Scientist: A tyrosine on one of the target's helices meets two binder helices at once. The target is an HTH arsR-type domain-containing protein, possibly just one domain of it, with this sequence: MRVKLHPHNSVYYQAKKDKKLAAQILLPLIEFEFAFLGCQKPAITQTSENLEQLKILFEICEAHGWVSQKITKLGHKNGYWFKLSNRGFREIYQLAGPMADKRKDEWAKLLCERAEKFYEKDRKTKQKILKLLKEQQKLTTIEICLQLRKLPYTITRHLRNLEKEGKIKKEGKFWIISAGTPANSPS

The starting design is a 64-residue minibinder: DLSLDEMEDLADNIFDEAQQLAKNTKEAIRIMKAMIEDLSKKGVYSPKTIEFLNYFALGLEDMQ

Predicted complex (target, then binder):
């Protein structure tokens, strides 16, 4: 019986044991599909013709505890994918970052910095949003997230509260200060 | 009680499932909201987790 060595097998074997090598292989693939929008976790995607490559990448990620779901068929597209955990992406980014695209990298950095205090009410965050909108006239939700270093689910909570209070409104993708008269205070 | 990372993974998995059923992102967000409402009625997750899931979906919507 002969043992055959394959070049692919050697790189695969090393990446399963070496987190930094694995991260260096994975980060460009993650960046290719990386979206600026939302809090969606990065995934690795391959066409059906490259399913064996995807399985190899999955095994590398699995060896490091970086996967959050099994390989799954894309619903409306040709191909397959699997998703990374939040911890998995953080480790890959810390080992092999930054991303090459600076706009994608800004978002990636924010995802890695995640605030743990979602339920902490911060009156200062509402004040900061209003200050930004007064200074910059209009901002998208993404722009507010990046400038305040907070994720969309936190920022949207404050934006929706300010909107209910009549202080801001959304026009298309932009948030703007509402033209309004301050409520008279009884004293 | 779920950690923030666990709640984010849960929300992301729900949205992925909604995307498999939807034709586009707006429909996926609507389906996700319906799935969260169903989970709330079943009582599988704490009120804190359901509140997080709702704001996650609204965040996706606000990014549109």
């Amino acid at each position: 019986m002969r043992v055959k060595l394959h070049p692919h097998n050697s790189v695969y074997y090393q990446a399963k044991k070496d987190k930094k090598l694995a991260a260096q292989i994975l980060l460009p693939l993650i960046e290719f599909e990386f979206a600026f929008l939302g809090c969606q976790k990065p995934a690795i995607t391959q066409t059906s013709e490259n399913l064996e490559q995807l399985k190899i990448l999955f095994e590398i990620c699995e060896a490091h505890g970086w996967v959050s779901q099994k390989i799954t068929k894309l619903g409306h597209k040709n191909g397959y994918w699997f998703k990374l955990s939040n911890r998995g992406f953080r480790e890959i980014y810390q080992l092999a970052g930054p991303m090459a695209d600076k706009r994608k990298d800004e978002w990636a950095k924010l995802l890695c910095e995640r605030a743990e205090k979602f339920y902490e009410k911060d009156r200062k965050t509402k004040q900061k949003i209003l200050k930004l909108l007064k200074e910059q006239q209009k901002l998208t939700t993404i722009e507010i997230c990046l400038q305040l270093r907070k994720l969309p689910y936190t920022i949207t909570r404050h934006l929706r509260n300010l909107e209910k209070e009549g202080k801001i409104k959304k026009e298309g993708k932009f948030w703007i200060i509402s033209a309004g008269t301050p409520a008279n205070s009884p004293s | 009680d779920l950690s923030l990372d666990e709640m984010e993974d849960l929300a992301d998995n729900i949205f992925d499932e909604a995307q498999q059923l939807a034709k586009n992102t707006k429909e996926a967000i609507r389906i996700m909201k319906a799935m969260i409402e169903d989970l709330s009625k079943k009582g599988v997750y704490s009120p804190k987790t359901i509140e997080f899931l709702n704001y996650f979906a609204l965040g996706l919507e606000d990014m549109q």

Colleague: That tyrosine is Y153, met by binder helices 1 and 3. Every structure and binding outcome here is computed, not measured. Each step edits the reference, meaning the best binder so far.

Scientist: The first edit is D5N, in helix 1, where D5 forms a salt bridge with target R90. What happens?

Colleague: Predicted binding is about unchanged, so the reference stays. N5 only grazes target N86, and binder E8 loses its hydrogen bond to that residue. The salt bridge seems dispensable here.

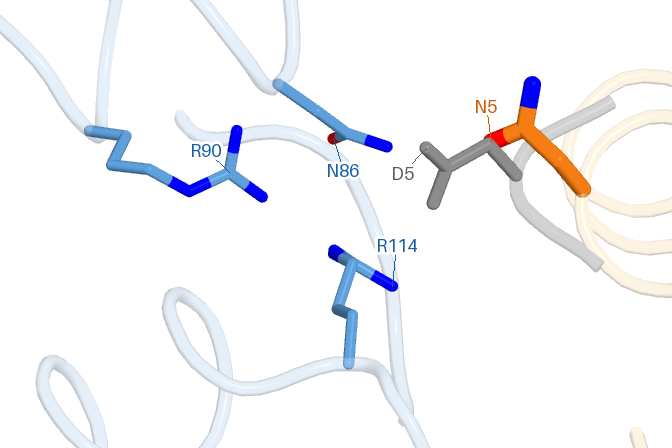
D5N near target N86, R90 and R114, with the old side chain gray, the new one orange and target residues blue. Dashes in these pictures mark polar contacts in a single prediction; the discussion ignores those that don't recur across predictions.

Scientist: What about Q19S with Q64Y? Q19 hydrogen-bonds to target Q40, and the terminal Q64 brushes target K170 and K173.

Colleague: The pair is predicted to impair binding and is dropped. S19 has no lasting contact, probably being too short, while Y64 rests against target L37. This step cannot separate their effects.

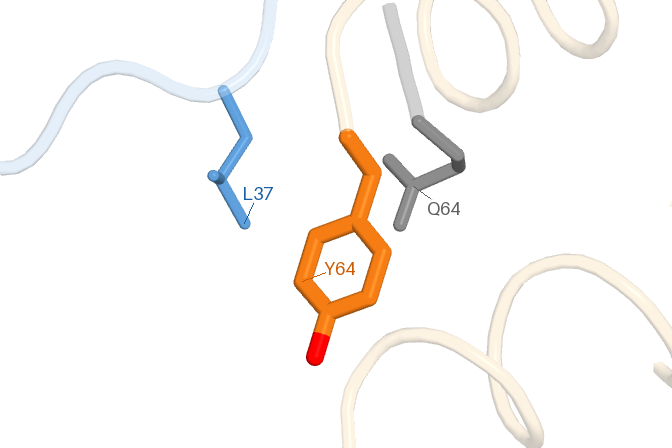
Q64Y with target L37.

Scientist: Next come L4M and Q20N, both in helix 1. L4 leans on target Y153, and Q20 skims target K73, G75, H76 and W81.

Colleague: A predicted gain, and both enter the reference. M4 reaches F118 as well as Y153, and the backbone of N20 hydrogen-bonds to H76. Flexible methionine may fit better between the aromatic rings, but either edit could be responsible.

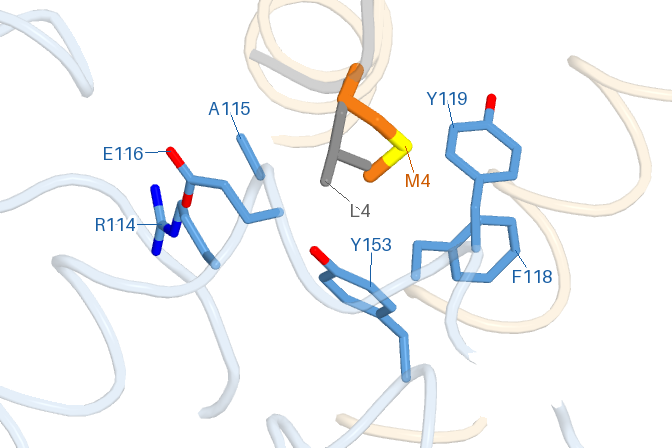
L4M among target residues including F118, Y119 and Y153.

Scientist: And L58D in helix 3? L58 has only slight contact with target T156 and R160.

Colleague: It is predicted to bind far more weakly, with no reliable placement on the target. Those light contacts don't explain it. Perhaps aspartate, a poor helix former, unsettles helix 3.

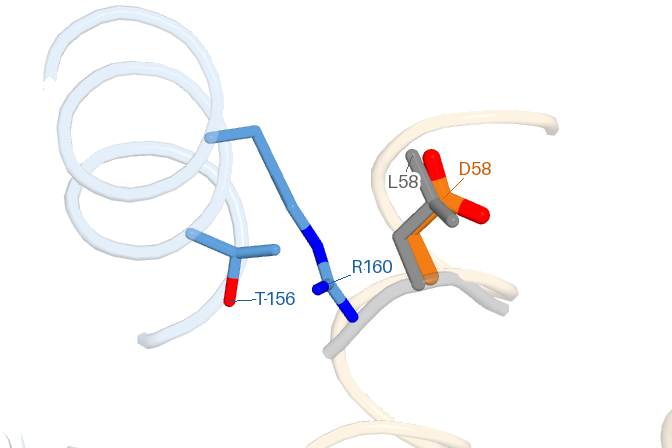
L58D near target T156 and R160.

Scientist: Take A22R with F56L. The backbone of loop residue A22 hydrogen-bonds to target H76, and F56, in helix 3, lies against target C39.

Colleague: Together they bring a large predicted loss and leave the binding mode uncertain. Arginine may crowd the loop, or leucine may underfill the ring's space.

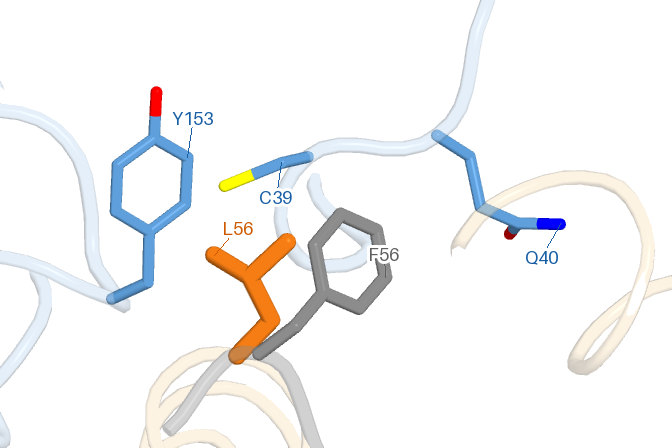
F56L overlaid on the reference pose, with target C39, Q40 and Y153.

Scientist: How does D16S fare? In helix 1, D16 touches target W81 and forms a salt bridge with target K83.

Colleague: It is predicted to improve binding and joins the reference. S16 keeps the W81 contact without the bridge. Along the binder, D9 gains contacts with target S85 and N86, and D5 regains its bridge to R90, though E8 loses one to R114. A small neutral residue may sit more comfortably beside tryptophan, letting the helix settle.

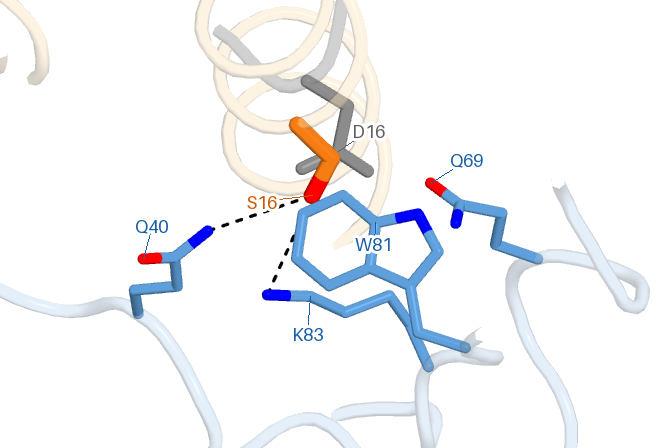
D16S with target Q40, Q69, W81 and K83.

Scientist: Suppose we combine D12L and L60V. D12, in helix 1, contacts target Q40 and pairs with K83; L60, in helix 3, grazes target L37 and G38.

Colleague: That variant is predicted to bind much more weakly and has no dependable pose. Leucine cannot form the salt bridge, and valine is less suited to helices, so either might contribute.

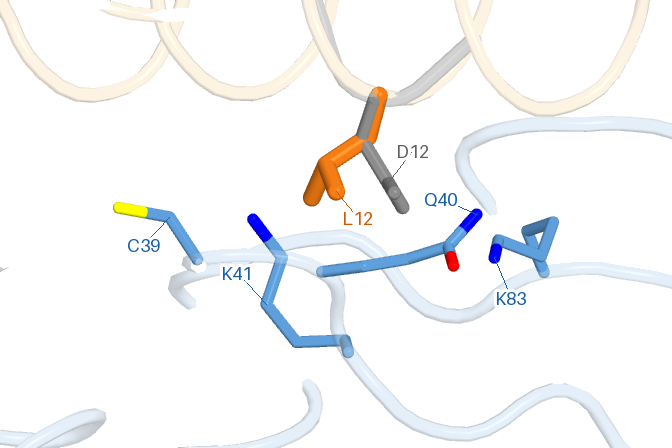
D12L overlaid on the reference pose, with target Q40, K41 and K83.

Scientist: What of D5E? D5 now hydrogen-bonds to target N86 and bridges to R90.

Colleague: Binding is predicted to weaken. E5 holds no persistent contact, and binder D9 loses its hold on target S85 and N86. Since asparagine was tolerated earlier, length may matter more than charge.

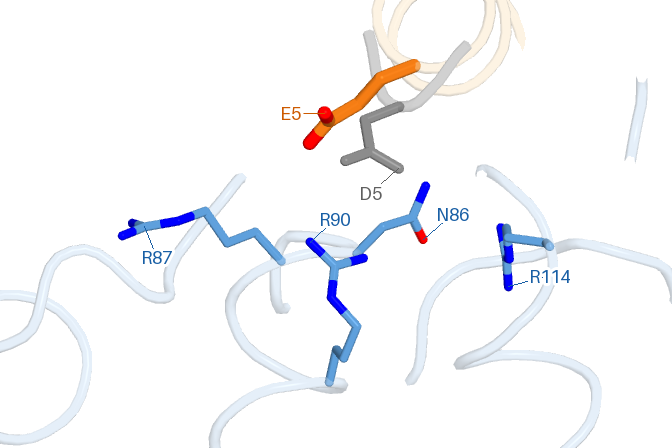
D5E near target N86, R87 and R90.

Scientist: Then M63W, at the end of helix 3? M63 nestles among target G38, W107, T141, I142 and P152.

Colleague: The predicted loss is large. W63 adds contacts with target F36 and L37, including a hydrogen bond to the F36 backbone, but leaves T141, and binder D62 stops packing against T156. The rigid ring may be too bulky to seat as methionine does, despite its new contacts.

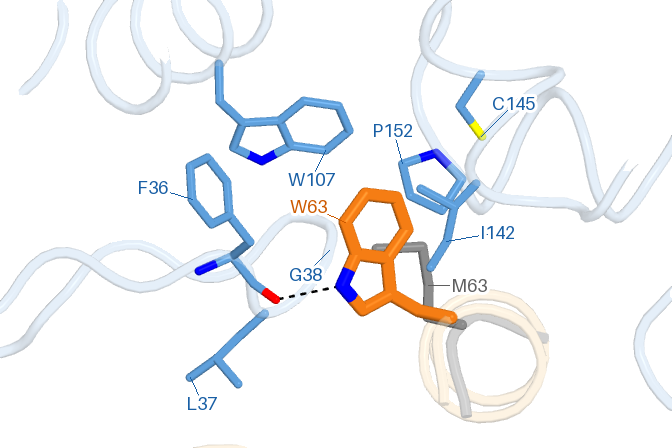
M63W among target residues including F36, L37, W107, I142 and P152.

Scientist: And D12L alone, replacing the aspartate that meets target Q40 and K83?

Colleague: It is predicted to impair binding severely, again without a trustworthy pose. So this edit does harm even without L60V. With D16 already replaced, K83 probably depends on D12 as its acidic partner.

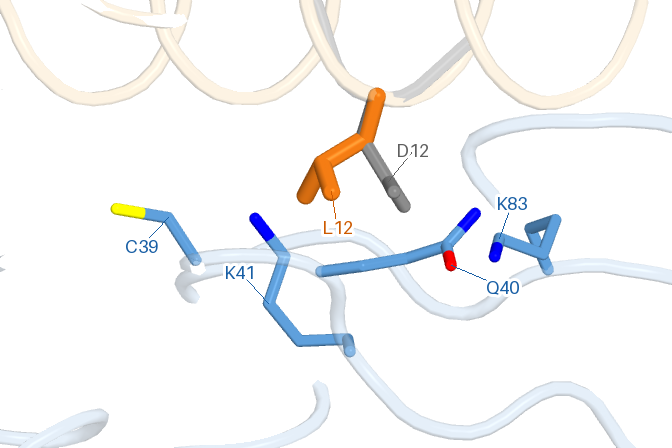
D12L overlaid on the reference pose, beside target C39, Q40, K41 and K83.

Scientist: Consider K48G with D62V, in helix 3. K48 rests on target Y119. D62 hydrogen-bonds to target T156, bridges to R160, and uses its backbone to bond with T141 and K170.

Colleague: Predicted binding falls sharply, and no clear pose emerges. Glycine may loosen the helix, and valine cannot make aspartate's polar side-chain contacts. Their shares are unknown.

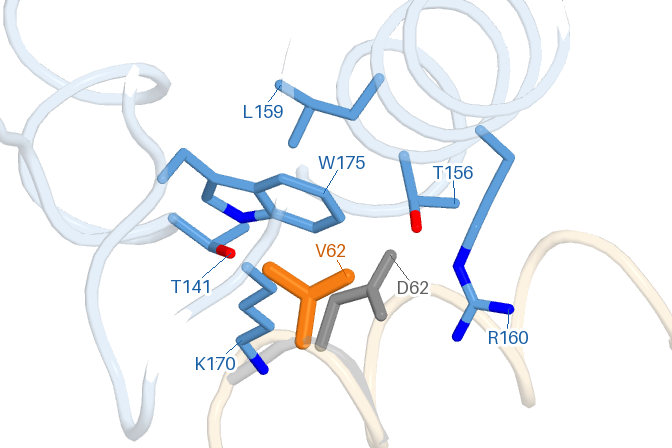
D62V overlaid on the reference pose, with target T141, T156, R160 and K170.

Scientist: What does Q64Y do by itself? Q64 now brushes target L37, K170 and K173.

Colleague: It gives a predicted loss. Y64 again lies against L37, which doesn't explain the decline. The earlier pair therefore tells us little about Q19S.

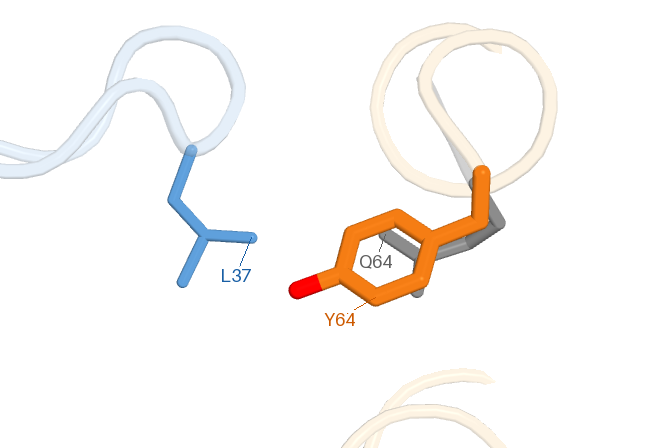
Q64Y beside target L37.

Scientist: How about F15H with F52W? F15, in helix 1, covers target L37 and Q40; F52, in helix 3, meets target F118 and Y153.

Colleague: They are predicted to impair binding greatly, and the complex cannot be modelled with confidence. Histidine may be too polar or tryptophan too large, but neither is isolated.

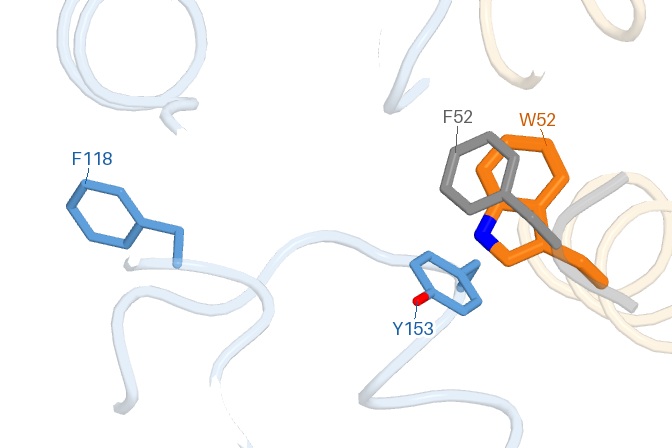
F52W with target F118 and Y153.

Scientist: And F52N with L58I? F52 has those aromatic partners, while L58 skims target T156 and R160.

Colleague: Here, too, the variant is predicted to bind far more weakly. N52 gives up both rings for a hydrogen bond to target R157, and I58 presses closer to T156 and R160. Lost aromatic packing is a plausible cause, though isoleucine may contribute.

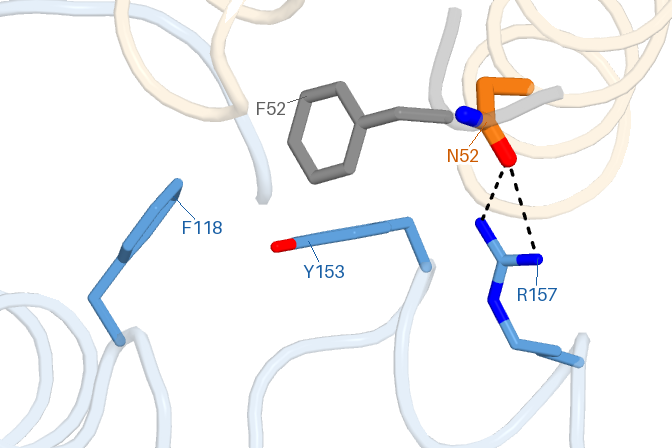
F52N near target F118, Y153 and R157.

Scientist: What about D5L, replacing the aspartate that engages target N86 and R90?

Colleague: A large predicted loss. L5 still touches N86 but makes neither polar bond, and binder D12 loses its bridge to target K83. Aspartate, asparagine, glutamate and leucine together suggest that this spot suits a short, polar side chain.

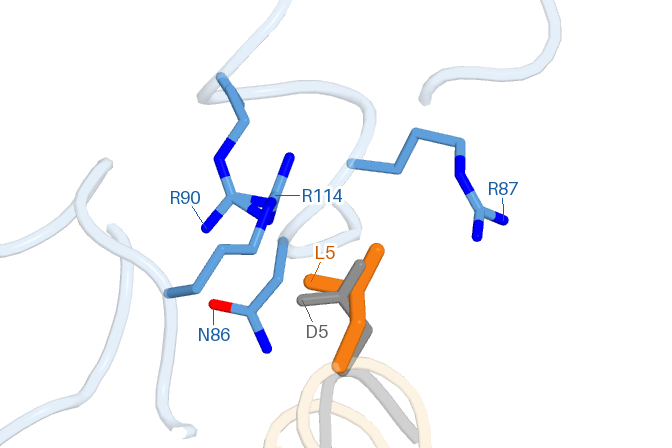
D5L near target N86, R87 and R90.

Scientist: Now D62Q, where D62 meets target T141, T156, R160 and K170?

Colleague: Binding is predicted to be much weaker, with no convincing pose. Glutamine is polar, but longer and neutral. Like valine, it cannot form the R160 salt bridge, so a compact acid probably matters here.

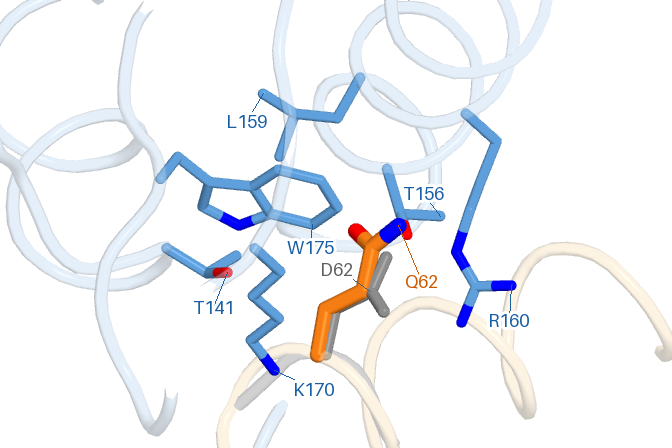
D62Q overlaid on the reference pose, with target T141, T156, R160 and K170.

Scientist: And G59S, in helix 3? G59 makes only faint contact with target P152 and T156.

Colleague: It is predicted to bind more tightly and becomes the reference. S59 fits against both residues, although binder D62 no longer packs against T156. Serine probably fills a small gap and may steady the helix.

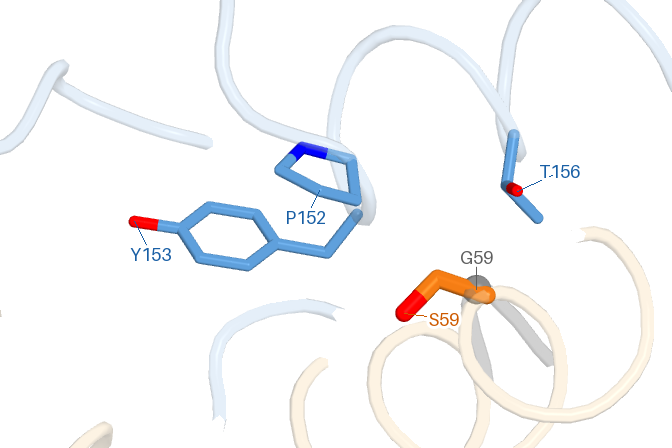
G59S with target P152, Y153 and T156.

Scientist: Which design is best overall?

Colleague: The one carrying L4M, D16S, Q20N and G59S. It has a confidently modelled interface and is predicted to bind far more tightly than the start: DLSMDEMEDLADNIFSEAQNLAKNTKEAIRIMKAMIEDLSKKGVYSPKTIEFLNYFALSLEDMQ

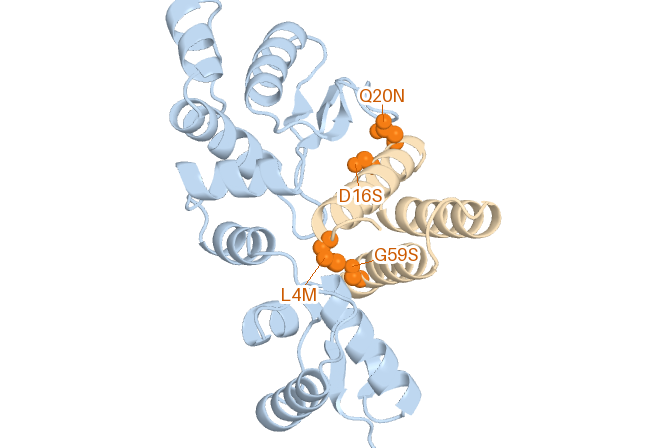
The final complex, with the target pale blue, the binder pale orange and side chains that differ from the start as orange spheres.

Scientist: So what does this target want from a binder?

Colleague: The predictions favor short acids at binder positions 12 and 62, facing target K83 and R160, and a short polar residue at 5, near N86 and R90. They favor serine at 16, beside W81, and at 59, against P152 and T156, with methionine at 63 in the W107 and I142 pocket.

With less certainty, because these positions changed only in pairs, they favor M4 and F52 against target F118 and Y153, F15 and F56 along the target's L37 to Q40 loop, and N20 near H76. They argue against leucine at 5 or 12, glutamate at 5, aspartate at 58, glutamine at 62, and large rings at 63 or 64, even where those rings add contacts.